The target was a DNA-binding protein from Nitrobacteraceae, and the binder was a nanobody, numbered here sequentially along the chain.

Target: MDAATTPLNALPETLAGRLTLGAIARLDPETLLHEHEAAEVLLHSKRTLERWRSLGKGPKAKKIGARRVAYTVGAVLEFAGVAA

Starting nanobody, the first template: QVQLQESGGGLVQAGDSLRLSCTTSGSSYIIEGSGWFRQAPGEEREFGASIDKNGDTDYADSVKGRFTISRDNAKNTVYLQMNSLKAEDTAVYYCAALGRSLDEGGKGLHYWGQGTQVTVSS

Backbone model:
Amino acid sequence: MDAATTPLNALPETLAGRLTLGAIARLDPETLLHEHEAAEVLLHSKRTLERWRSLGKGPKAKKIGARRVAYTVGAVLEFAGVAA
Amino acid sequence: QVQLQESGGGLVQAGDSLRLSCTTSGSSYIIEGSGWFRQAPGEEREFGASIDKNGDTDYADSVKGRFTISRDNAKNTVYLQMNSLKAEDTAVYYCAALGRSLDEGGKGLHYWGQGTQVTVSS
Repeated sequence: MDAATTPLNALPETLAGRLTLGAIARLDPETLLHEHEAAEVLLHSKRTLERWRSLGKGPKAKKIGARRVAYTVGAVLEFAGVAA
Repeated sequence: QVQLQESGGGLVQAGDSLRLSCTTSGSSYIIEGSGWFRQAPGEEREFGASIDKNGDTDYADSVKGRFTISRDNAKNTVYLQMNSLKAEDTAVYYCAALGRSLDEGGKGLHYWGQGTQVTVSS
């Protein structure tokens, strides 16, 4: 169960474990986020990101191995309209 | 600087309703979206509901059909109407916003409130 919540990369935690755009924006744009982390940053459910991906929408995803997807910090920020 | 202030939490019985409010104040910002997260004791924070600048909404499966998010732009306030509350809805509810600071060249920022407690007794 916990494997889906394990970060792909170490991420800074702020304010009671919340991911923030300020913290994310300081990371290398190629840093990988789990889908649930990307969803939190975008203020959406993980199910919505899954649905977007099936429709060819949402932040650009990367396949990790055969069955997992991830999102770069850069892709999430670009989708949110907040890329620096 | 943007500040979010939650209100409307409290102790209620299962089956009751509550309406949470989140008022945004401050200057030099654009809000792209707002939402509610919740965190029960000993658990990770989870998504509850969100509404974007176009009015499109999103809900966690556990609250869909019972919770409704809405926004009053004239009052800079986002509401979470929570109906048919269950004991499992007990949590601290946090308002969050995704926005851009006009003072810093449109730099993207999350804004979070301090949280409001909702306790549902059975």

All structures and all binding outcomes described below were computed by a model, and none was measured.

**S28G/H110Q**

Against the template, the S28G/H110Q mutant was predicted to lose on affinity. In the template, H110 in CDR3 lay against T20, L21 and V41 of the target, and its side chain hydrogen-bonded to the V41 backbone. S28 in CDR1 had no steady contact. The mutant's placement on the target was uncertain, so its new contacts could not be read. Glutamine lacks the histidine ring, and weaker packing may have contributed, but the two mutations were not separated. The template was kept.

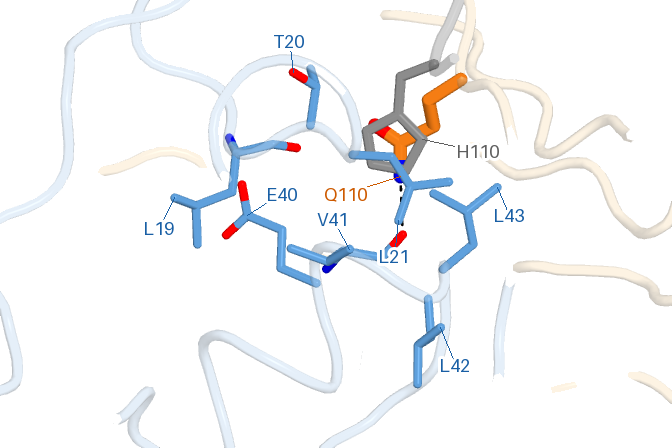
Close-up of H110Q, with the old side chain in gray, the new one in orange and target residues including T20, L21 and V41 in blue. Dashes in these pictures mark polar contacts in a single prediction; only those that persist from model to model count as bonds in the text.

**G33V/L98I/H110Q**

Engineered into the template, the G33V/L98I/H110Q mutations were predicted to loosen binding to the target. G33 in CDR1 had only grazed target L43, whereas L98 in CDR3 was buried against L21 and L43. H110 had its contacts with T20, L21 and V41. Leucine and isoleucine are equally greasy but differently shaped, so a poorer fit at position 98 was possible. No reliable pose showed which mutation mattered, and the template stayed unchanged.

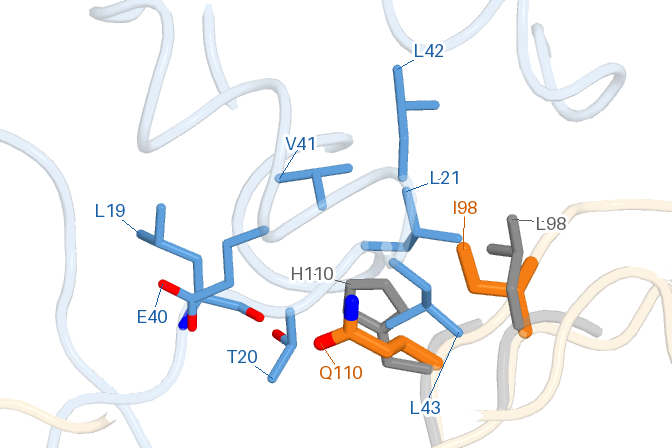
Close-up of H110Q and L98I, laid onto the earlier design's pose, near target residues L21, V41 and L43.

**E32N/L98I**

The E32N/L98I mutant was computed as likely much looser than the template. E32 in CDR1 had made no steady contact, while L98 again supplied greasy contact with target L21 and L43. The model did not place this mutant confidently, and the contacts did not explain so large a drop. The template was retained.

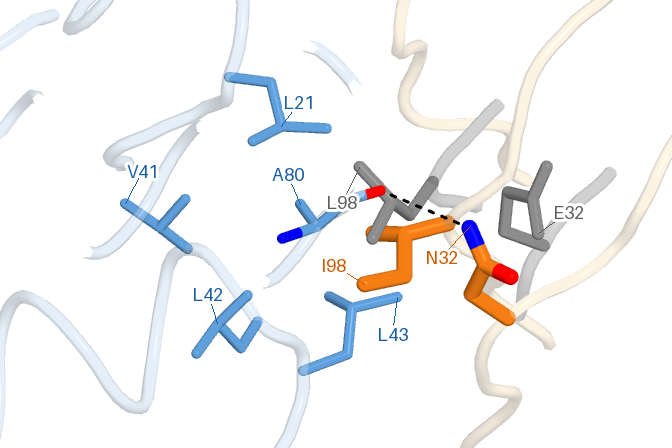
Close-up of L98I and E32N, with target residues L21, L42, L43 and A80.

**E32N/G33V/G108V**

Against the template, the E32N/G33V/G108V mutant was predicted to win on affinity. N32 now touched target A83 and A84, and its side chain hydrogen-bonded to their backbone. V33 settled against L43, which G33 had only brushed. In CDR3, V108 lay against L21, A80, G81 and A84, where G108 had made slight contact with L21 and V82. The binder shifted slightly: A96 gained contact with L43 and R100 a hydrogen bond to the G81 backbone, while D58 lost its packing on H44. The likeliest reason was added nonpolar surface from the two valines, though the three mutations were not separated. This mutant became the template.

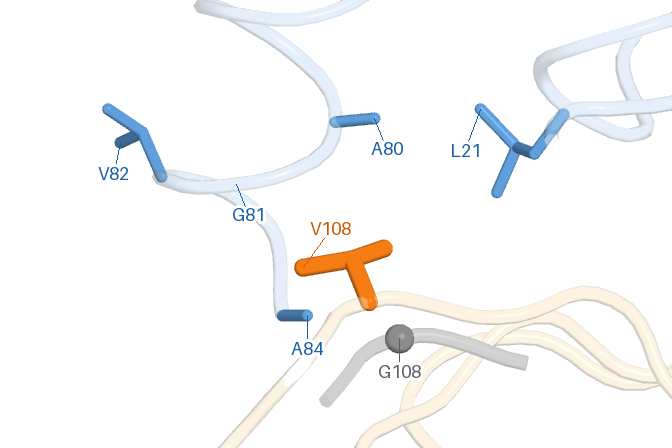
Close-up of G108V, with target residues L21, A80, G81, V82 and A84.

**S50K/A97F/K107R**

Engineered into the new template, the S50K/A97F/K107R mutations were predicted to loosen binding to the target severely. The S50 side chain, in CDR2, had hydrogen-bonded to the L43 backbone. A97 in CDR3 came only lightly near L43, and K107 had no steady contact. Lysine and phenylalanine are both far larger than the residues they replaced, so crowding around L43 was a plausible cause. With no dependable pose, this remained an inference, and the template was kept.

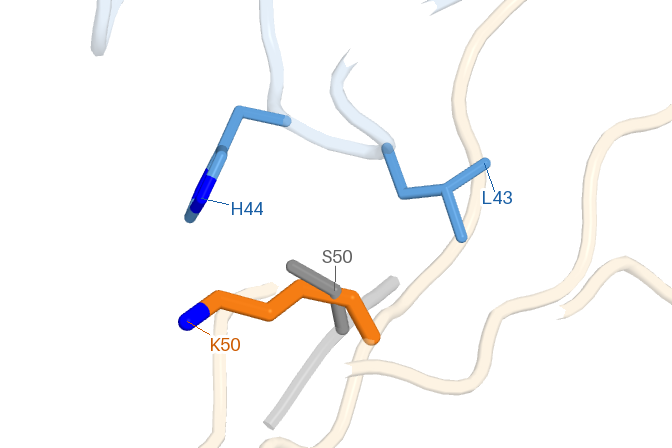
Close-up of S50K, with target residues L43 and H44.

**V33A/N54D/H110Q**

The V33A/N54D/H110Q mutant was computed as likely much looser than the template. V33 had been in contact with target L43, and alanine offers less nonpolar surface there. H110 touched T20, L21 and V41 and hydrogen-bonded to the backbone of L21 and V41. N54 in CDR2 had no steady contact. The smaller side chain at position 33 may have contributed, but the mutant's pose was unreliable and the mutations were tested together. The template did not change.

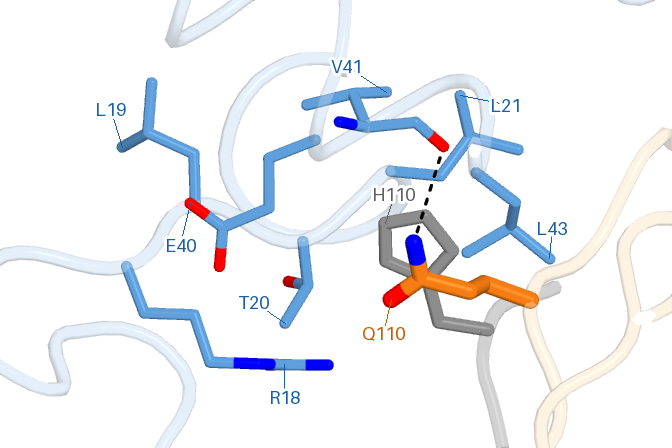
Close-up of H110Q, with target residues including T20, L21 and V41.

**D58E/A97S/R100K**

Against the template, the D58E/A97S/R100K mutant was predicted to lose heavily on affinity. D58 in CDR2 hydrogen-bonded to H44, S45 and T48 and to the S45 backbone. R100 in CDR3 bonded to the G81 backbone and rested on A84, while A97 made only light contact with L43. Glutamate and lysine kept the charges but changed the side chains' size and shape, so charge alone may not have been enough at these positions. The new contacts were not resolved, and the template was retained.

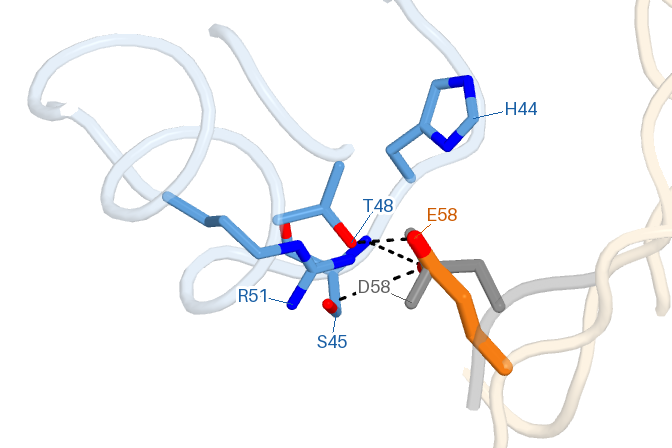
Close-up of D58E, with target residues H44, S45, T48 and R51.

**N32R/D58L/A97Y**

Engineered into the template, the N32R/D58L/A97Y mutations were predicted to loosen binding to the target severely. N32 had bonded to the backbone of A83 and A84, and D58 had its polar network with H44, S45 and T48. A97 sat lightly by L43. Leucine cannot hydrogen-bond through its side chain, so L58 would have given up that network; this was the clearest likely loss, although R32 and Y97 were also much bulkier. No trustworthy pose emerged, and the template stayed.

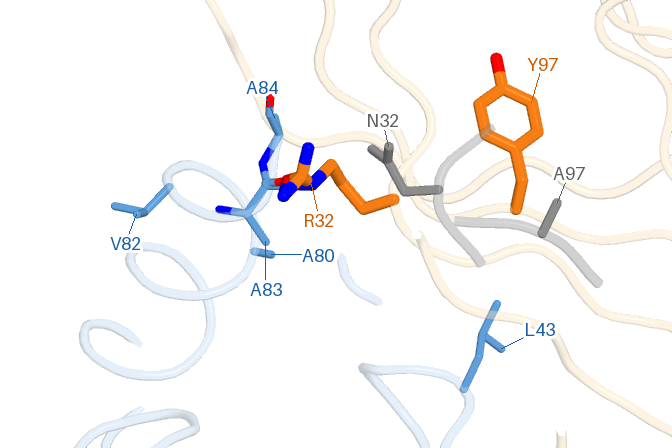
Close-up of N32R and A97Y, with target residues L43, A80, V82, A83 and A84.

**I30R/L98I/H110Q**

The I30R/L98I/H110Q mutant was computed as likely tighter than the template. I98 kept the contacts with target L21 and L43 and added L42. Q110 lost the packing on V41 but still touched T20 and L21 and hydrogen-bonded to the backbone of L21 and V41. W112 gained contact with T20, while N32 lost its bond to the A84 backbone. R30 in CDR1, like I30, had no steady contact. The extra nonpolar contact from I98 was a possible reason, but credit could not be divided among the three. This mutant became the template.

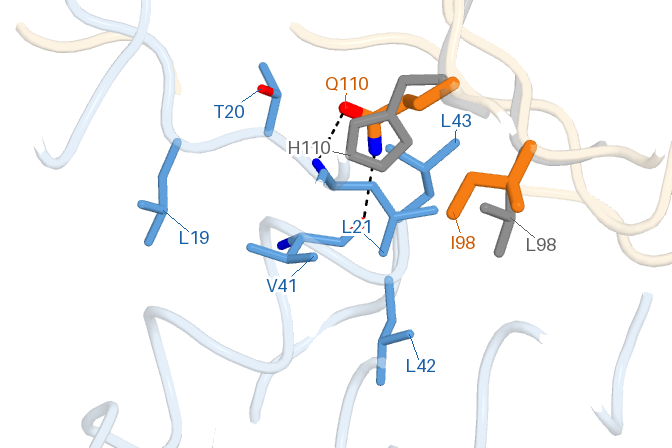
Close-up of H110Q and L98I, with target residues T20, L21, V41, L42 and L43.

**N32Y/D58W/Y59R**

Against this template, the N32Y/D58W/Y59R mutant was predicted to lose heavily on affinity. N32 now rested on A84, D58 held H44, S45 and T48 through hydrogen bonds, and Y59 in CDR2 slightly touched S45. Tryptophan is large and uncharged, and probably could not replace the compact, acidic D58. The pose was too uncertain to separate this from the other two mutations, and the template was kept.

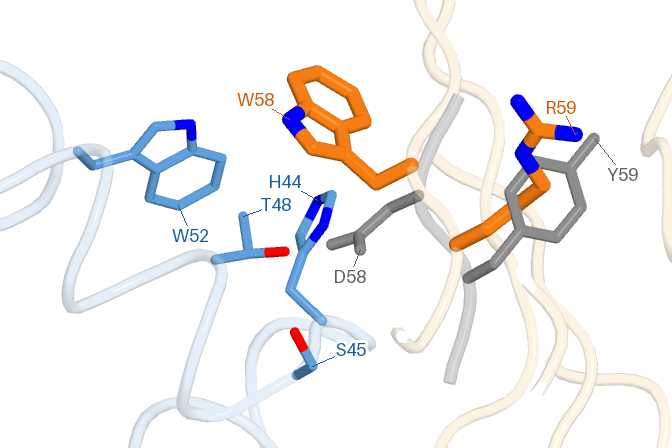
Close-up of D58W and Y59R, with target residues H44, S45, T48 and W52.

**N32L/D103I**

Engineered into the template, the N32L/D103I mutations were predicted to loosen binding to the target severely. L32 still touched A84, as N32 had, and D103 in CDR3 had no steady contact before or after mutation. V33 gained contact with H44, but Q110 lost its bond to the L21 backbone and W112 its contact with T20. These modest changes did not fully explain the large decline. The template was unchanged.

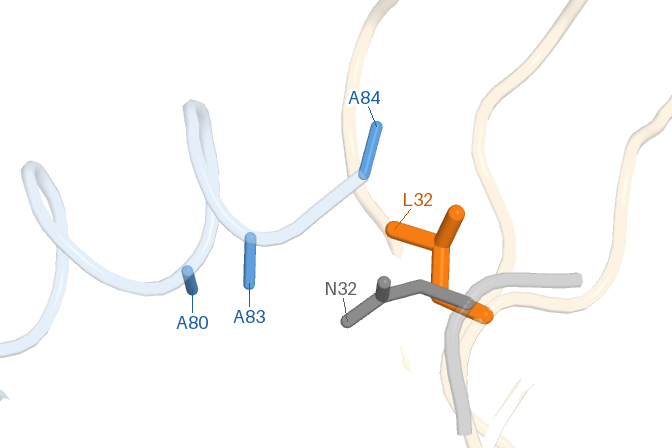
Close-up of N32L, with target residues A80, A83 and A84.

**S50L/D58F/R100K**

The S50L/D58F/R100K mutant was computed as likely much looser than the template. S50 had bonded to the L43 backbone and D58 to H44, S45 and T48, while R100 lay close to G81 and A84 with only light contact. Leucine and phenylalanine have no polar side-chain group, so both would have lost those hydrogen bonds, a likely reason for the decline. The mutant had no reliable pose, and the template was retained.

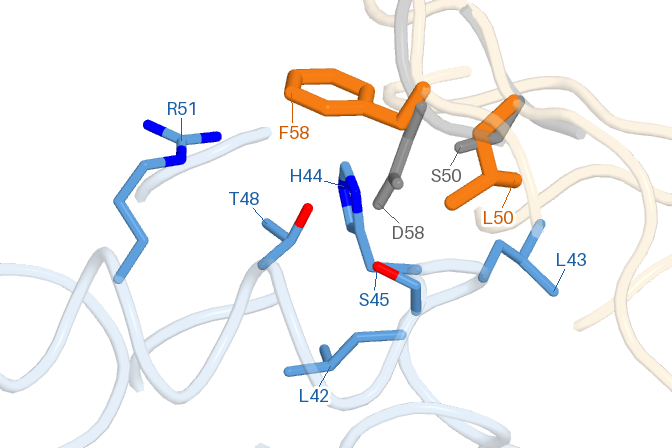
Close-up of D58F and S50L, laid onto the earlier design's pose, near target residues L43, H44, S45 and T48.

**G99V/E104R**

Against the template, the G99V/E104R mutant was predicted to win on affinity. Both positions lie in CDR3, and neither had a steady target contact before or after mutation. E104R reversed a charge and G99V added a small nonpolar side chain, but the contacts did not explain the gain or show which mutation produced it. This mutant became the template.

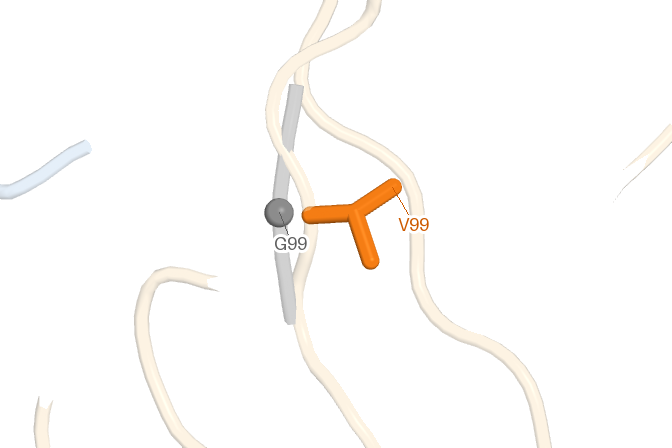
Close-up of G99V, with the old binder laid onto the new pose and no target residue near enough to be drawn.

**N32D/S34T/K53S**

Engineered into the template, the N32D/S34T/K53S mutations were predicted to loosen binding to the target. The contact of N32 with A84 disappeared, as did the hydrogen bond from the K53 side chain, in CDR2, to the A83 backbone. S34 in CDR1 had no steady contact in either form. The binder shifted, and R100 lost its bond to the G81 backbone. Serine is much shorter than lysine, which probably explained the lost bond at position 53, though not necessarily the whole decline. The template was kept.

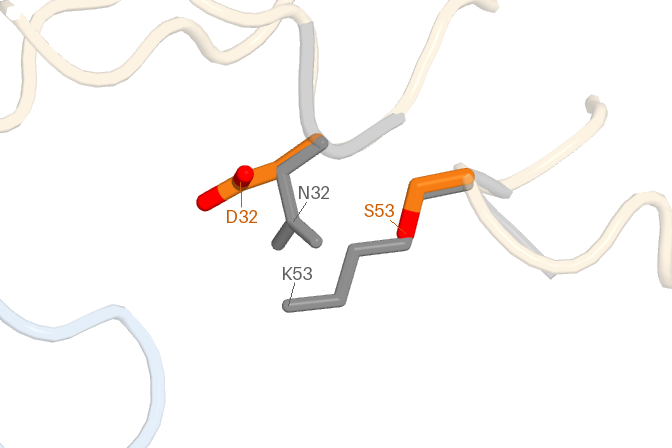
Close-up of N32D and K53S, with the old binder laid onto the new pose and no target residue near enough to be drawn.

**D58S/A96D**

The D58S/A96D mutant was computed as likely much looser than the template. S58 lost every steady contact that D58 had made with H44, S45 and T48. A96 in CDR3 had rested on L43, whereas D96 formed a salt bridge with target R26 in a different pose. A charged aspartate suits a greasy leucine poorly, which may have helped displace the binder, but D58S could equally have done so. The template stayed.

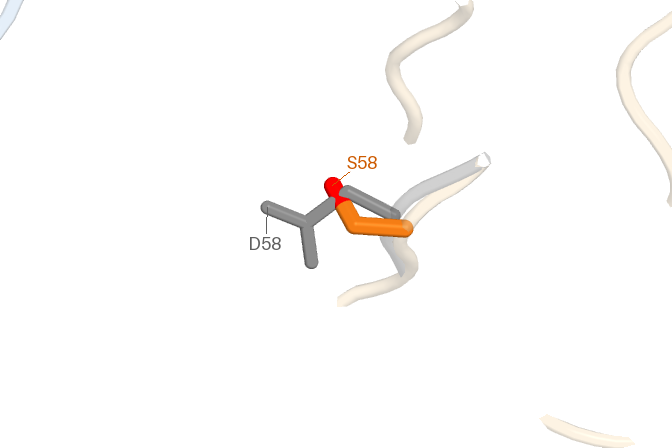
Close-up of D58S, with the old binder laid onto the new pose and no target residue near enough to be drawn.

**A97P/R100N/V108S**

Against the template, the A97P/R100N/V108S mutant was predicted to lose heavily on affinity. R100 had bonded to the backbone of G81 and A84 and rested on A84. V108 covered A80 and A84, and A97 lightly touched L43. Asparagine is shorter than arginine, and serine is more polar than valine, so reduced reach and nonpolar contact were likely contributors. The pose was unresolved and the mutations were not separated. The template was retained.

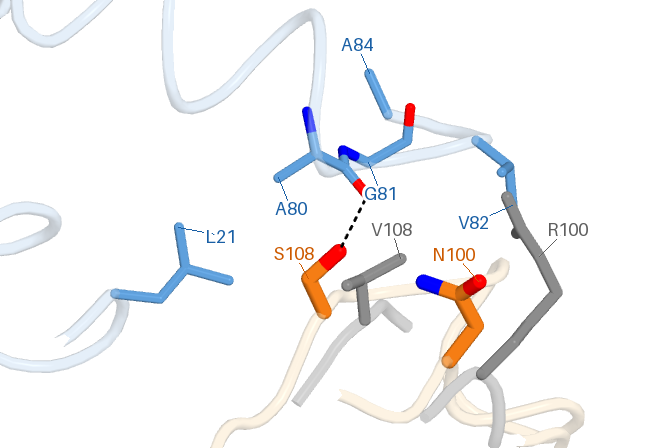
Close-up of V108S and R100N, with target residues L21, A80, G81, V82 and A84.

**D56E/D103T**

Engineered into the template, the D56E/D103T mutations were predicted to preserve binding to the target. D56 in CDR2 and D103 in CDR3 had no steady contacts, and neither replacement gained any, which fitted the nearly unchanged result. The template was not replaced.

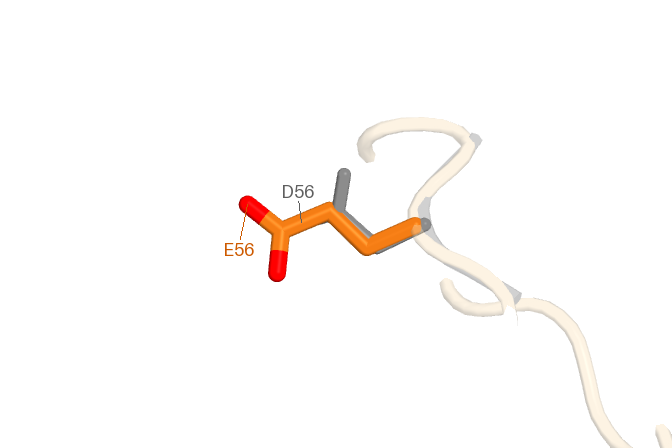
Close-up of D56E, with no target residue near enough to be drawn.

**S34T/N54D/D56E**

The S34T/N54D/D56E mutant was computed as likely on par with the template. None of the three positions touched the target steadily before or after mutation, consistent with the small effect. The template again stayed as it was.

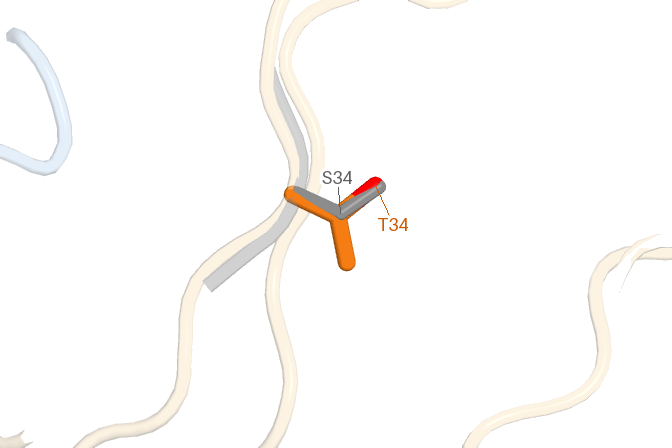
Close-up of S34T, with no target residue near enough to be drawn.

**The final design**

The best design was the template set by G99V/E104R, which also carried E32N/G33V/G108V and I30R/L98I/H110Q. It was predicted to bind far better than the starting nanobody, with a confidently modelled interface.

Final nanobody: QVQLQESGGGLVQAGDSLRLSCTTSGSSYRINVSGWFRQAPGEEREFGASIDKNGDTDYADSVKGRFTISRDNAKNTVYLQMNSLKAEDTAVYYCAAIVRSLDRGGKVLQYWGQGTQVTVSS

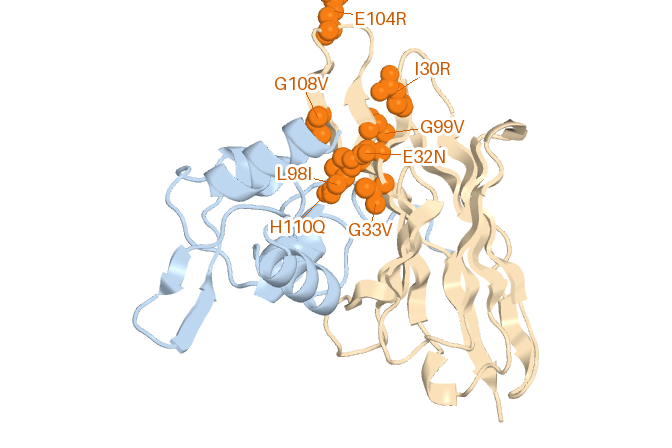
The whole final complex, with the target in pale blue, the binder in pale orange and the side chains that differ from the start as orange spheres.

**What this target wants from a binder**

The predictions favored a nonpolar center around target L43, bordered by specific polar contacts. F37, F47, V33, A96 and I98 surrounded L43, with I98 also reaching L21 and L42. Nonpolar side chains suited these positions; aspartate at 96 and alanine at 33 appeared only in losing mutants. Isoleucine at 98 and glutamine at 110 each lost in some combinations and won in another, so their value seemed to depend on context.

D58 was the most consistent polar anchor, bonding to H44, S45 and T48. Glutamate, leucine, tryptophan, phenylalanine and serine all appeared there in much weaker mutants, though never alone. The predictions also favored keeping S50 small and polar, and K53 and R100 long enough to reach the backbone of the target's final helix and tail. V108 supplied nonpolar contact with A80 and A84. N32 fared better than the arginine, tyrosine, leucine or aspartate tried later, again only in combinations. The framework salt bridges R45–E40 and D61–R47 were never tested by mutation, but are sensible to keep.

The main things to avoid were replacing D58, placing bulk at S50 or A97, and putting charge at A96. Even serine at 97 occurred in a losing mutant, so small size alone was no guarantee. Positions 34, 54, 56 and 103 lay away from the target and tolerated some conservative or polar changes, but D103I appeared in a much weaker mutant. The gain from G99V/E104R showed that distant positions could still matter in the predictions, for reasons the contacts left open.